The target is a DUF6968 domain-containing protein from Hyphomicrobiales.

Target sequence: MIMLTHTLFLNRPEGEIRIEIRIHKPAPKDGCWACAFEIDWPEETKTMSGAGVDALQALVVSLQMIGVQIYTSSYHHDGALRAYEGQEGYGFPVSRNVRDMLIGVDKIYL

Starting nanobody binder, numbered sequentially along the chain: QLQLQESGPGLVKPSETLSLTCTVSGGSIIDNLYSWSWIRQPPGKGLEWIGHIFYFASPRYNPSLENRVTISVDTSKNQFSLKLSSVTAADTAVYYCARKLGGFEEDRPPDYRGQGTLVTVSS

Structure prediction before any mutation:
Amino acid sequence: MIMLTHTLFLNRPEGEIRIEIRIHKPAPKDGCWACAFEIDWPEETKTMSGAGVDALQALVVSLQMIGVQIYTSSYHHDGALRAYEGQEGYGFPVSRNVRDMLIGVDKIYL
Amino acid sequence: QLQLQESGPGLVKPSETLSLTCTVSGGSIIDNLYSWSWIRQPPGKGLEWIGHIFYFASPRYNPSLENRVTISVDTSKNQFSLKLSSVTAADTAVYYCARKLGGFEEDRPPDYRGQGTLVTVSS
């Protein structure tokens, strides 16, 4: 069950591509909680789940995992990816070991 | 810069307990994003998943092994361990510890794996 969506925009020579991120409602799984998400990268949809001791932790972990996927992608490294007009950052936190890669509003608020 | 290193005896007698430790450096075992797993490769065969653990939850095991296997975490030493009881020659394999982002997508490979350690079960 999709709980929310977020859109990134990828600049390519042939035009702008919309990349949908879908975050599912956390659910019990294997004695803990799982929060599934999909990222519709142009070449393949990435499907993963964050885990937590409760629904909130699973959600927070999944948000951090999404952030890590974005910041370690070639699309971010190539400078072709944005979420917001006229500013940097994507709206997702990252794990502690990736925090030095944050830019723009992500660096300020996340 | 993350490194995983397996350690433990390379020779175990039949019916005894195989015991291995994975030491994690360049990262933290209490990181919520990752699960920590043991896998093995018997001679001439493919990789077999033994089990995994999130530091905050009970371990999960391969059903074929679950009666004999224990995976645990020592957060103070930044280590996790494997015990496999009642071993036979069929348990001879190269044993690897590994880290995986998340832990529910079984067909997704780990992002880091140790070099592996050969454990031989022999009289």

All structures and binding effects described here are computed rather than measured.

Problem: If we make Arg60His in the binder's CDR2, do we lose affinity?

Solution: No, predicted affinity is about the same, and the starting design remains the running best. His60 rests against target Asp30, but the starting design cannot be placed reliably on the target, so there are no earlier contacts to compare.

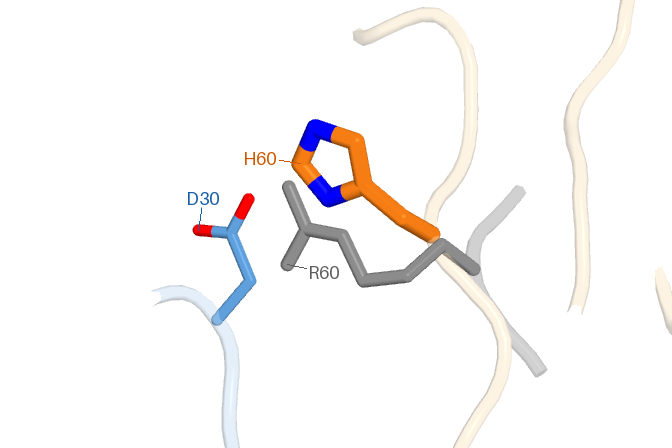
Arg60His beside target Asp30, with the old side chain in gray, the new one in orange and the target in blue. Only one of the repeated predictions is pictured each time, with dashes for its possible hydrogen bonds; some don't hold up in repeat predictions, and the text doesn't count them.

Problem: Does the Phe56Ser variant, in CDR2, enhance binding to the target?

Solution: No, it reduces predicted binding and is set aside. A small polar side chain replaces an aromatic ring, but neither version settles into a dependable pose, so contacts cannot explain the drop.

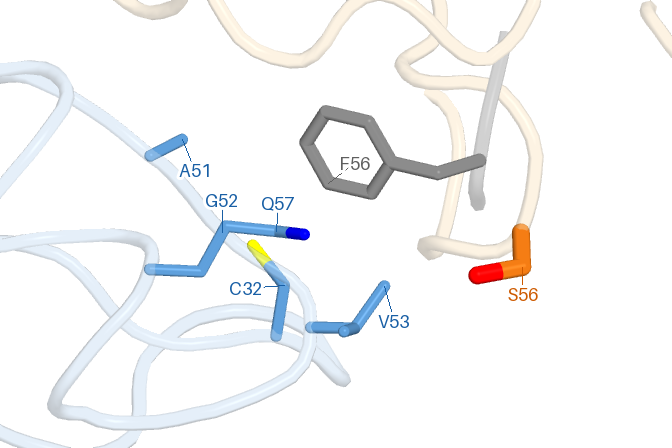
Phe56Ser with target Cys32, Ala51, Gly52, Val53 and Gln57.

Problem: How should the CDR2 variant Ala57Gly rank against the running best?

Solution: Above it in predicted binding, so Gly57 is carried forward. The complex now has a credible pose, yet Gly57 makes no lasting contact with the target. The benefit may be indirect, since glycine allows backbone shapes that are difficult for alanine.

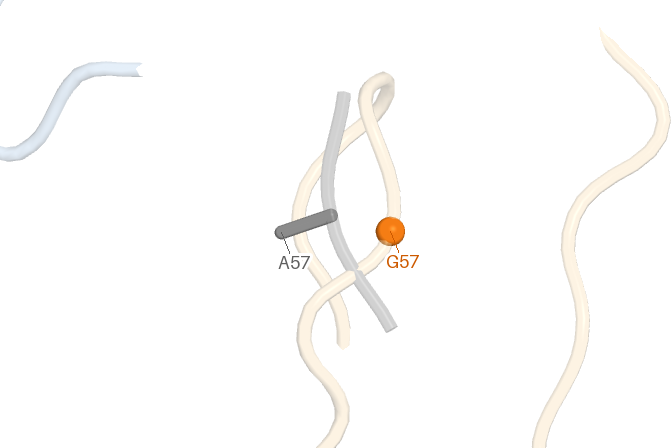
Ala57Gly, with no target residue near enough to be drawn.

Problem: Would you expect Phe104Trp, in CDR3, to help this binder engage the target?

Solution: Yes, it is predicted to help, and Trp104 joins the running best. Both rings lie against target Lys29, Cys32, Ala34, Ser49 and Ala51, but tryptophan adds a hydrogen bond to target Asp30. Binder Phe56 also gains contact with target Ala51. A broader ring carrying a hydrogen-bond donor probably suits this strand surface and its polar rim.

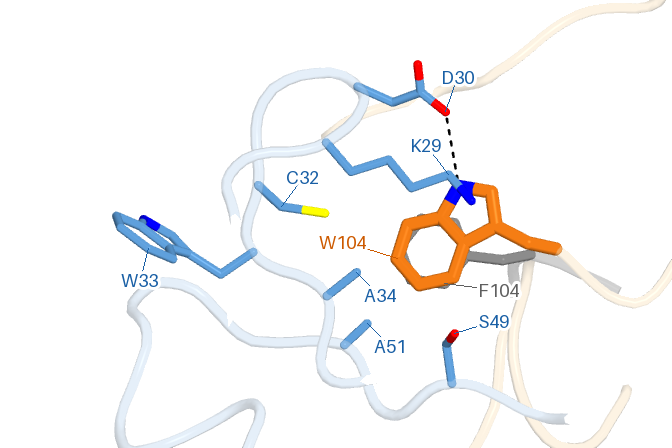
Phe104Trp with target Lys29, Asp30, Cys32, Trp33, Ala34, Ser49 and Ala51.

Problem: What's the effect of Leu101Phe, in CDR3, on binding?

Solution: Positive, by prediction, and the edit is kept. Leu101 touches target Met48 and Met65. Phe101 holds both and extends to Val68 and Gln69 on the target's helix, so the larger ring seems to cover more of this mostly hydrophobic patch.

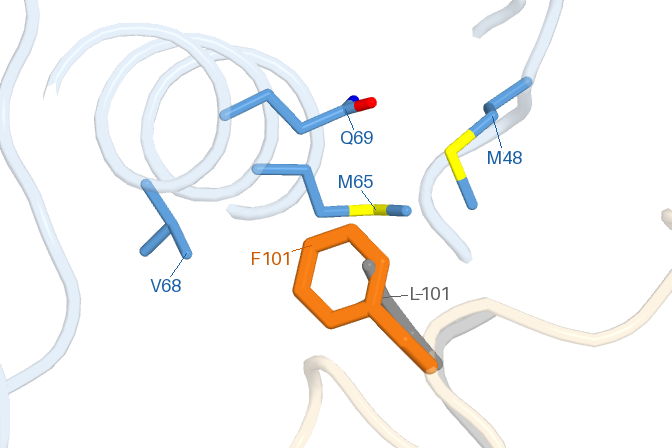
Leu101Phe with target Met48, Met65, Val68 and Gln69.

Problem: If we make Gly102Ile in CDR3, do we lose affinity?

Solution: Yes, predicted affinity falls sharply, so Gly102 stays. Glycine only grazes target Met48, Ser49 and Met65, whereas isoleucine presses on Met65 and the binder changes position. Binder Phe101 loses target Met48, and binder Leu33 loses target Met65. New contacts, including a salt bridge from binder Asp31 to target Arg96, do not compensate. There is probably too little room here for a branched side chain.

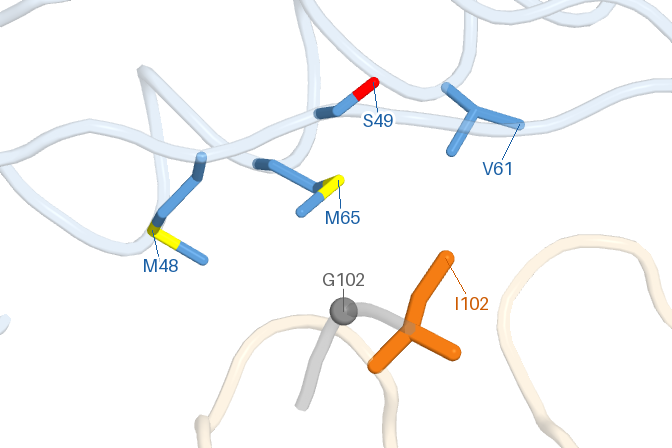
Gly102Ile with target Met48, Ser49, Val61 and Met65.

Problem: Does the CDR3 variant Arg108Tyr enhance binding?

Solution: No, computed binding is essentially unaltered, and Arg108 stays. Arginine leans on target Met48 but sits near the similarly charged target Lys46. Tyrosine keeps Met48, removes that charge pairing and hydrogen bonds to target Gln69, while binder Leu33 picks up target Val61. These changes look favorable, so the contacts do not explain the tie.

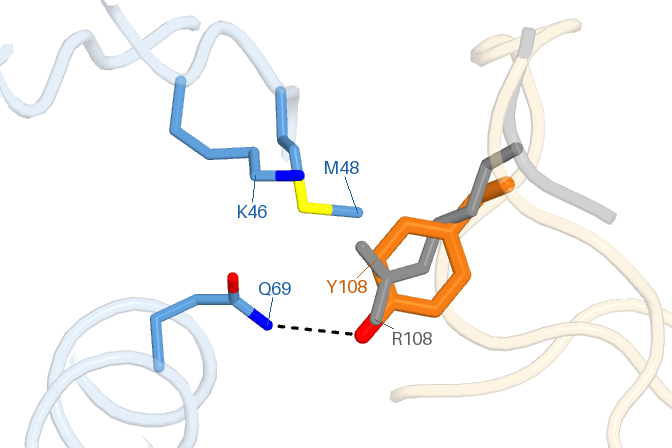
Arg108Tyr with target Lys46, Met48 and Gln69.

Problem: Where should the CDR3 variant Trp104Ser rank against the running best?

Solution: Far below it in predicted binding, and Trp104 is retained. Serine keeps neither the ring's broad packing nor its hydrogen bond to target Asp30. Neighboring binder Glu105 also loses target Met48 and trades its bond to the backbone of target Ser49 for another hydrogen bond to that residue. Serine is probably too small to cover this surface.

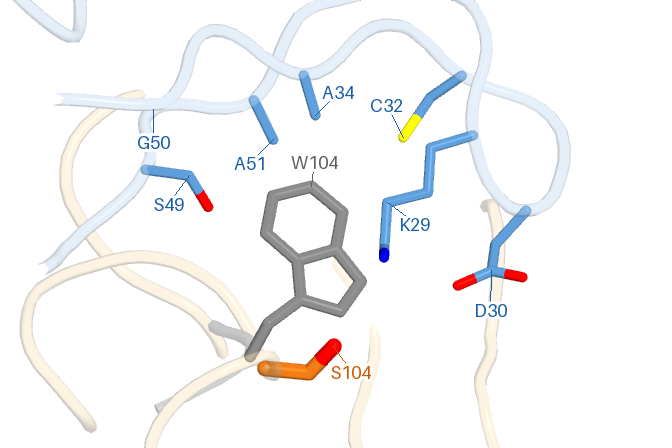
Trp104Ser with target Lys29, Asp30, Cys32, Ala34, Ser49, Gly50 and Ala51.

Problem: Would you expect Ser28Tyr and Leu33Gly in CDR1, together with Tyr55Phe in CDR2, to help the binder engage?

Solution: Yes, they are predicted to help, and all three are carried forward. Tyr28 lies against target Arg96, whereas Ser28 has no stable contact. Gly33 gives up leucine's packing on target Gln64, Met65 and Ser95, and only brushes Val61 and Met65. Binder position 55 skims target Gln57 with either ring.

Nearby, binder Asp31 gains a salt bridge to target Arg96 and contact with Asn97, and binder Asn32 gains a hydrogen bond to target Gln64. CDR1 may be settling into a better fit, but no single edit can be credited.

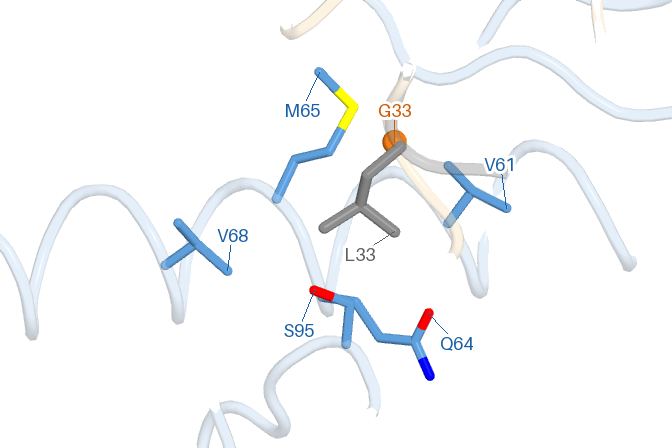
Leu33Gly with target Val61, Gln64, Met65, Val68 and Ser95.

Problem: What's the effect on binding of Tyr28Ser in CDR1 with Trp104Phe and Glu105Asp in CDR3?

Solution: Negative, as computed, and none is kept. Ser28 replaces packing on target Arg96 with a hydrogen bond. Phe104 preserves the ring contacts but loses the bond to target Asp30. The shorter Asp105 loses target Met48 and the backbone bond to Ser49, and puts its negative charge near Asp30. The earlier comparison at position 104 suggests that phenylalanine contributes to the decline, though the shares cannot be separated.

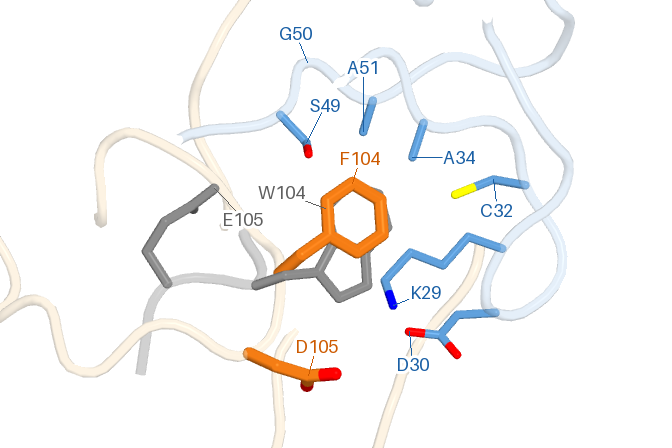
Trp104Phe and Glu105Asp with target Lys29, Asp30, Cys32, Ala34, Ser49, Gly50 and Ala51.

Problem: If we make Arg60Lys in CDR2, do we lose affinity?

Solution: No, modelled affinity holds about level, and the running best keeps Arg60. Both side chains form a salt bridge with target Asp30, and lysine also rests against it. Either positive group appears to serve.

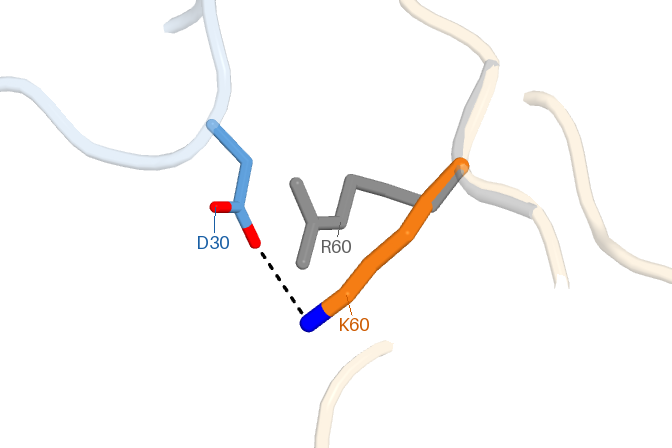
Arg60Lys beside target Asp30.

Problem: Does combining Asn32Met in CDR1, Ser58Glu in CDR2 and Arg99Lys in CDR3 enhance binding?

Solution: No, it greatly reduces predicted binding, and the variant is dropped. Met32 meets target Gln57, giving up asparagine's contact with Val61 and hydrogen bond to Gln64. Glu58 loses serine's bond to the backbone of target Gly31 and its contact with Cys32, and merely grazes Asp30. Arg99 brushes target Asn97, whereas Lys99 lies near the positive target Arg96.

The whole binder also moves, and its Tyr28, Asp31 and Phe101 lose their packing on target Arg96, Asn97 and Met48, respectively. Lost hydrogen bonds and charge repulsion may both matter, but the blame cannot be assigned to one edit.

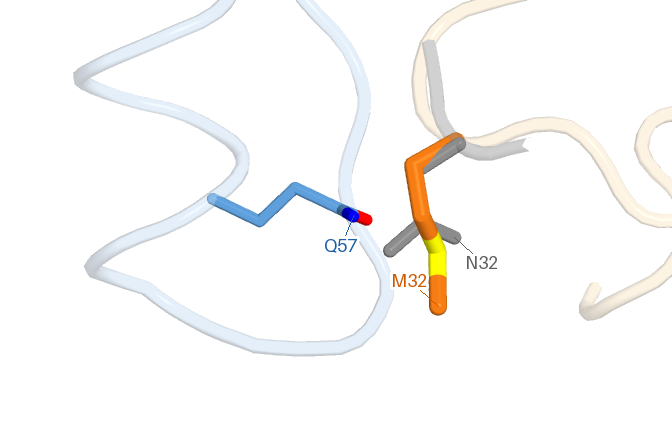
Asn32Met beside target Gln57, with the old binder laid onto the new pose.

Problem: How should the CDR2 variant Phe54Ile rank against the running best?

Solution: Far below it in computed binding, so Phe54 stays. The ring sits against target Ala51, which isoleucine hardly reaches, and binder Ser58 loses contact with target Cys32. The penalty is large for such modest contact changes, suggesting that the ring may also support the shape of CDR2.

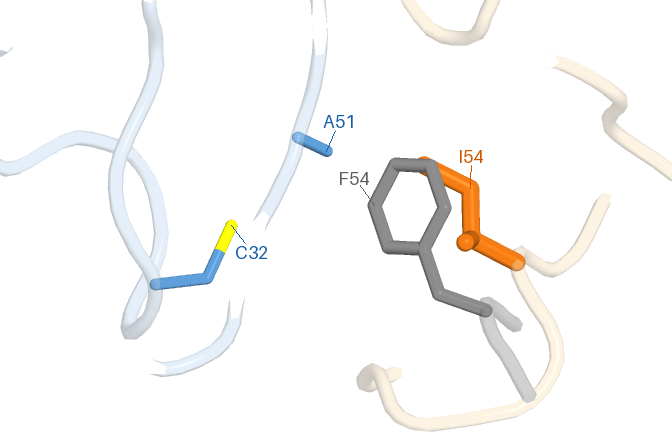
Phe54Ile with target Cys32 and Ala51.

Problem: Would you expect Phe101Ile, in CDR3, to help the binder engage the target?

Solution: No, it is predicted to hinder engagement, and Phe101 is retained. Isoleucine keeps target Met48 but loses Met65, Val68 and Gln69. Since leucine also ranks below phenylalanine, hydrophobicity alone seems insufficient, and the ring's reach along the helix probably matters.

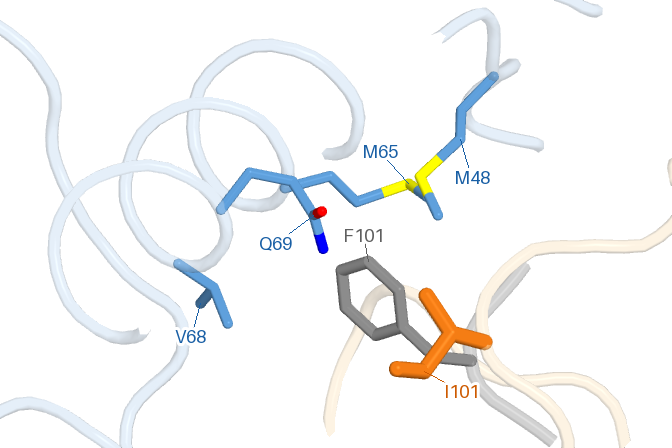
Phe101Ile with target Met48, Met65, Val68 and Gln69.

Problem: What's the effect of Trp104Asp, in CDR3, on binding?

Solution: Negative, and by a large predicted margin, so Trp104 stays. Like serine, aspartate finds no lasting contact where tryptophan spans the target's strands and bonds to Asp30. A negative charge may be unwelcome near that target residue, but the missing ring is the likelier shared cause.

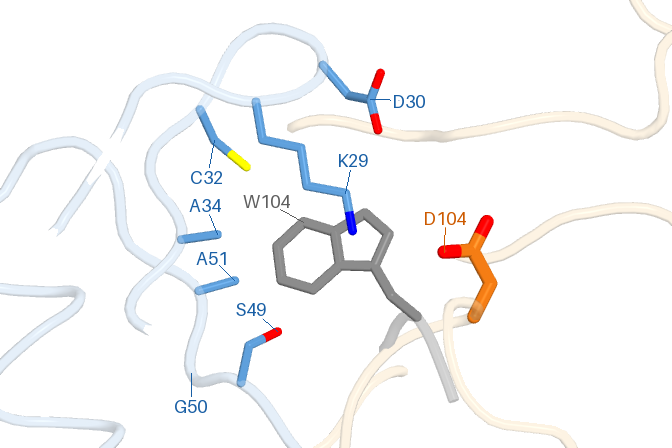
Trp104Asp with target Lys29, Asp30, Cys32, Ala34, Ser49, Gly50 and Ala51.

Problem: If we make Arg60Tyr in CDR2, do we lose affinity?

Solution: Yes, predicted affinity falls, and Arg60 stays. Tyrosine touches target Asp30 but cannot form the salt bridge that arginine and lysine make, which suggests that charge helps in this pose. Histidine's earlier tie comes without that bridge, but it is a comparison with a starting design that has no reliable pose.

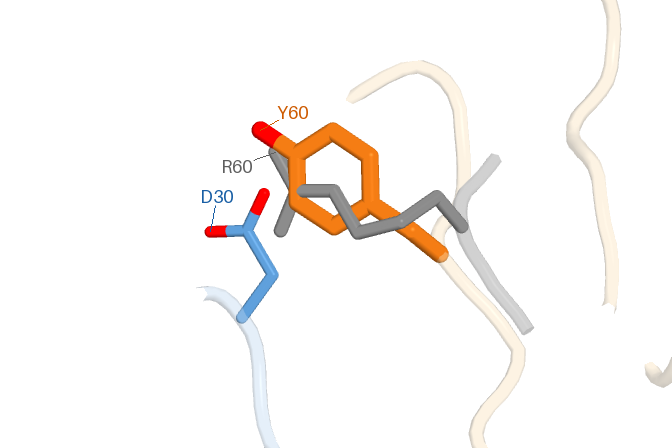
Arg60Tyr beside target Asp30.

The overall best design carries Ser28Tyr, Leu33Gly, Tyr55Phe, Ala57Gly, Leu101Phe and Phe104Trp. It ranks far above the start in predicted binding, and its interface is modelled with confidence.

Final sequence: QLQLQESGPGLVKPSETLSLTCTVSGGYIIDNGYSWSWIRQPPGKGLEWIGHIFFFGSPRYNPSLENRVTISVDTSKNQFSLKLSSVTAADTAVYYCARKFGGWEEDRPPDYRGQGTLVTVSS

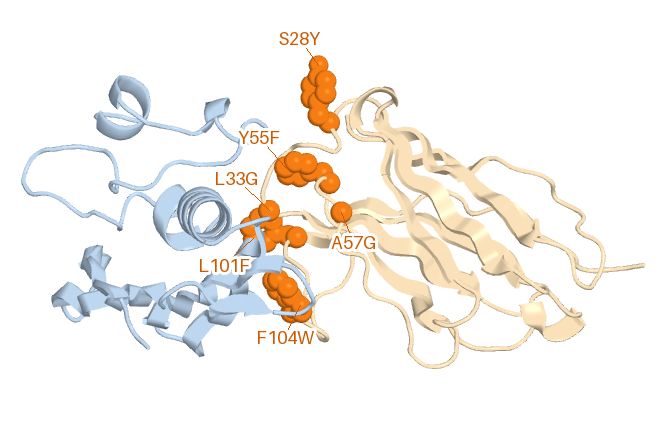
The whole final complex, with the target in pale blue, the binder in pale orange and the side chains that differ from the start as orange spheres.

Against this target, the predictions favor a binder built around aromatic side chains: Trp104 across the target's strands, Phe101 between target Met48 and the helix, and Phe54 on target Ala51. Binder Phe56, which covers target Cys32 and Ala51 through Val53 in the final model, is preferred to serine. Glycine is favored over alanine at binder position 57 and over isoleucine at 102.

Around these rings, the predictions favor arginine or lysine at binder position 60, facing target Asp30. The best model also pairs binder Tyr28 and Asp31 with target Arg96, and has hydrogen bonds from binder Asn32, Tyr34, Ser58 and Glu105 to target Gln64, Asn97, Gly31 and Ser49, respectively. None of these six binder residues is tested alone, and Tyr28, Gly33 and Phe55 are supported only as a set. Binder position 108 accepts arginine or tyrosine.

The changes to avoid in the binder, by these predictions, are small polar residues at 104 or 56, aliphatic replacements for the rings at 54 and 101, bulk at 102, and tyrosine in place of the positive charge at 60.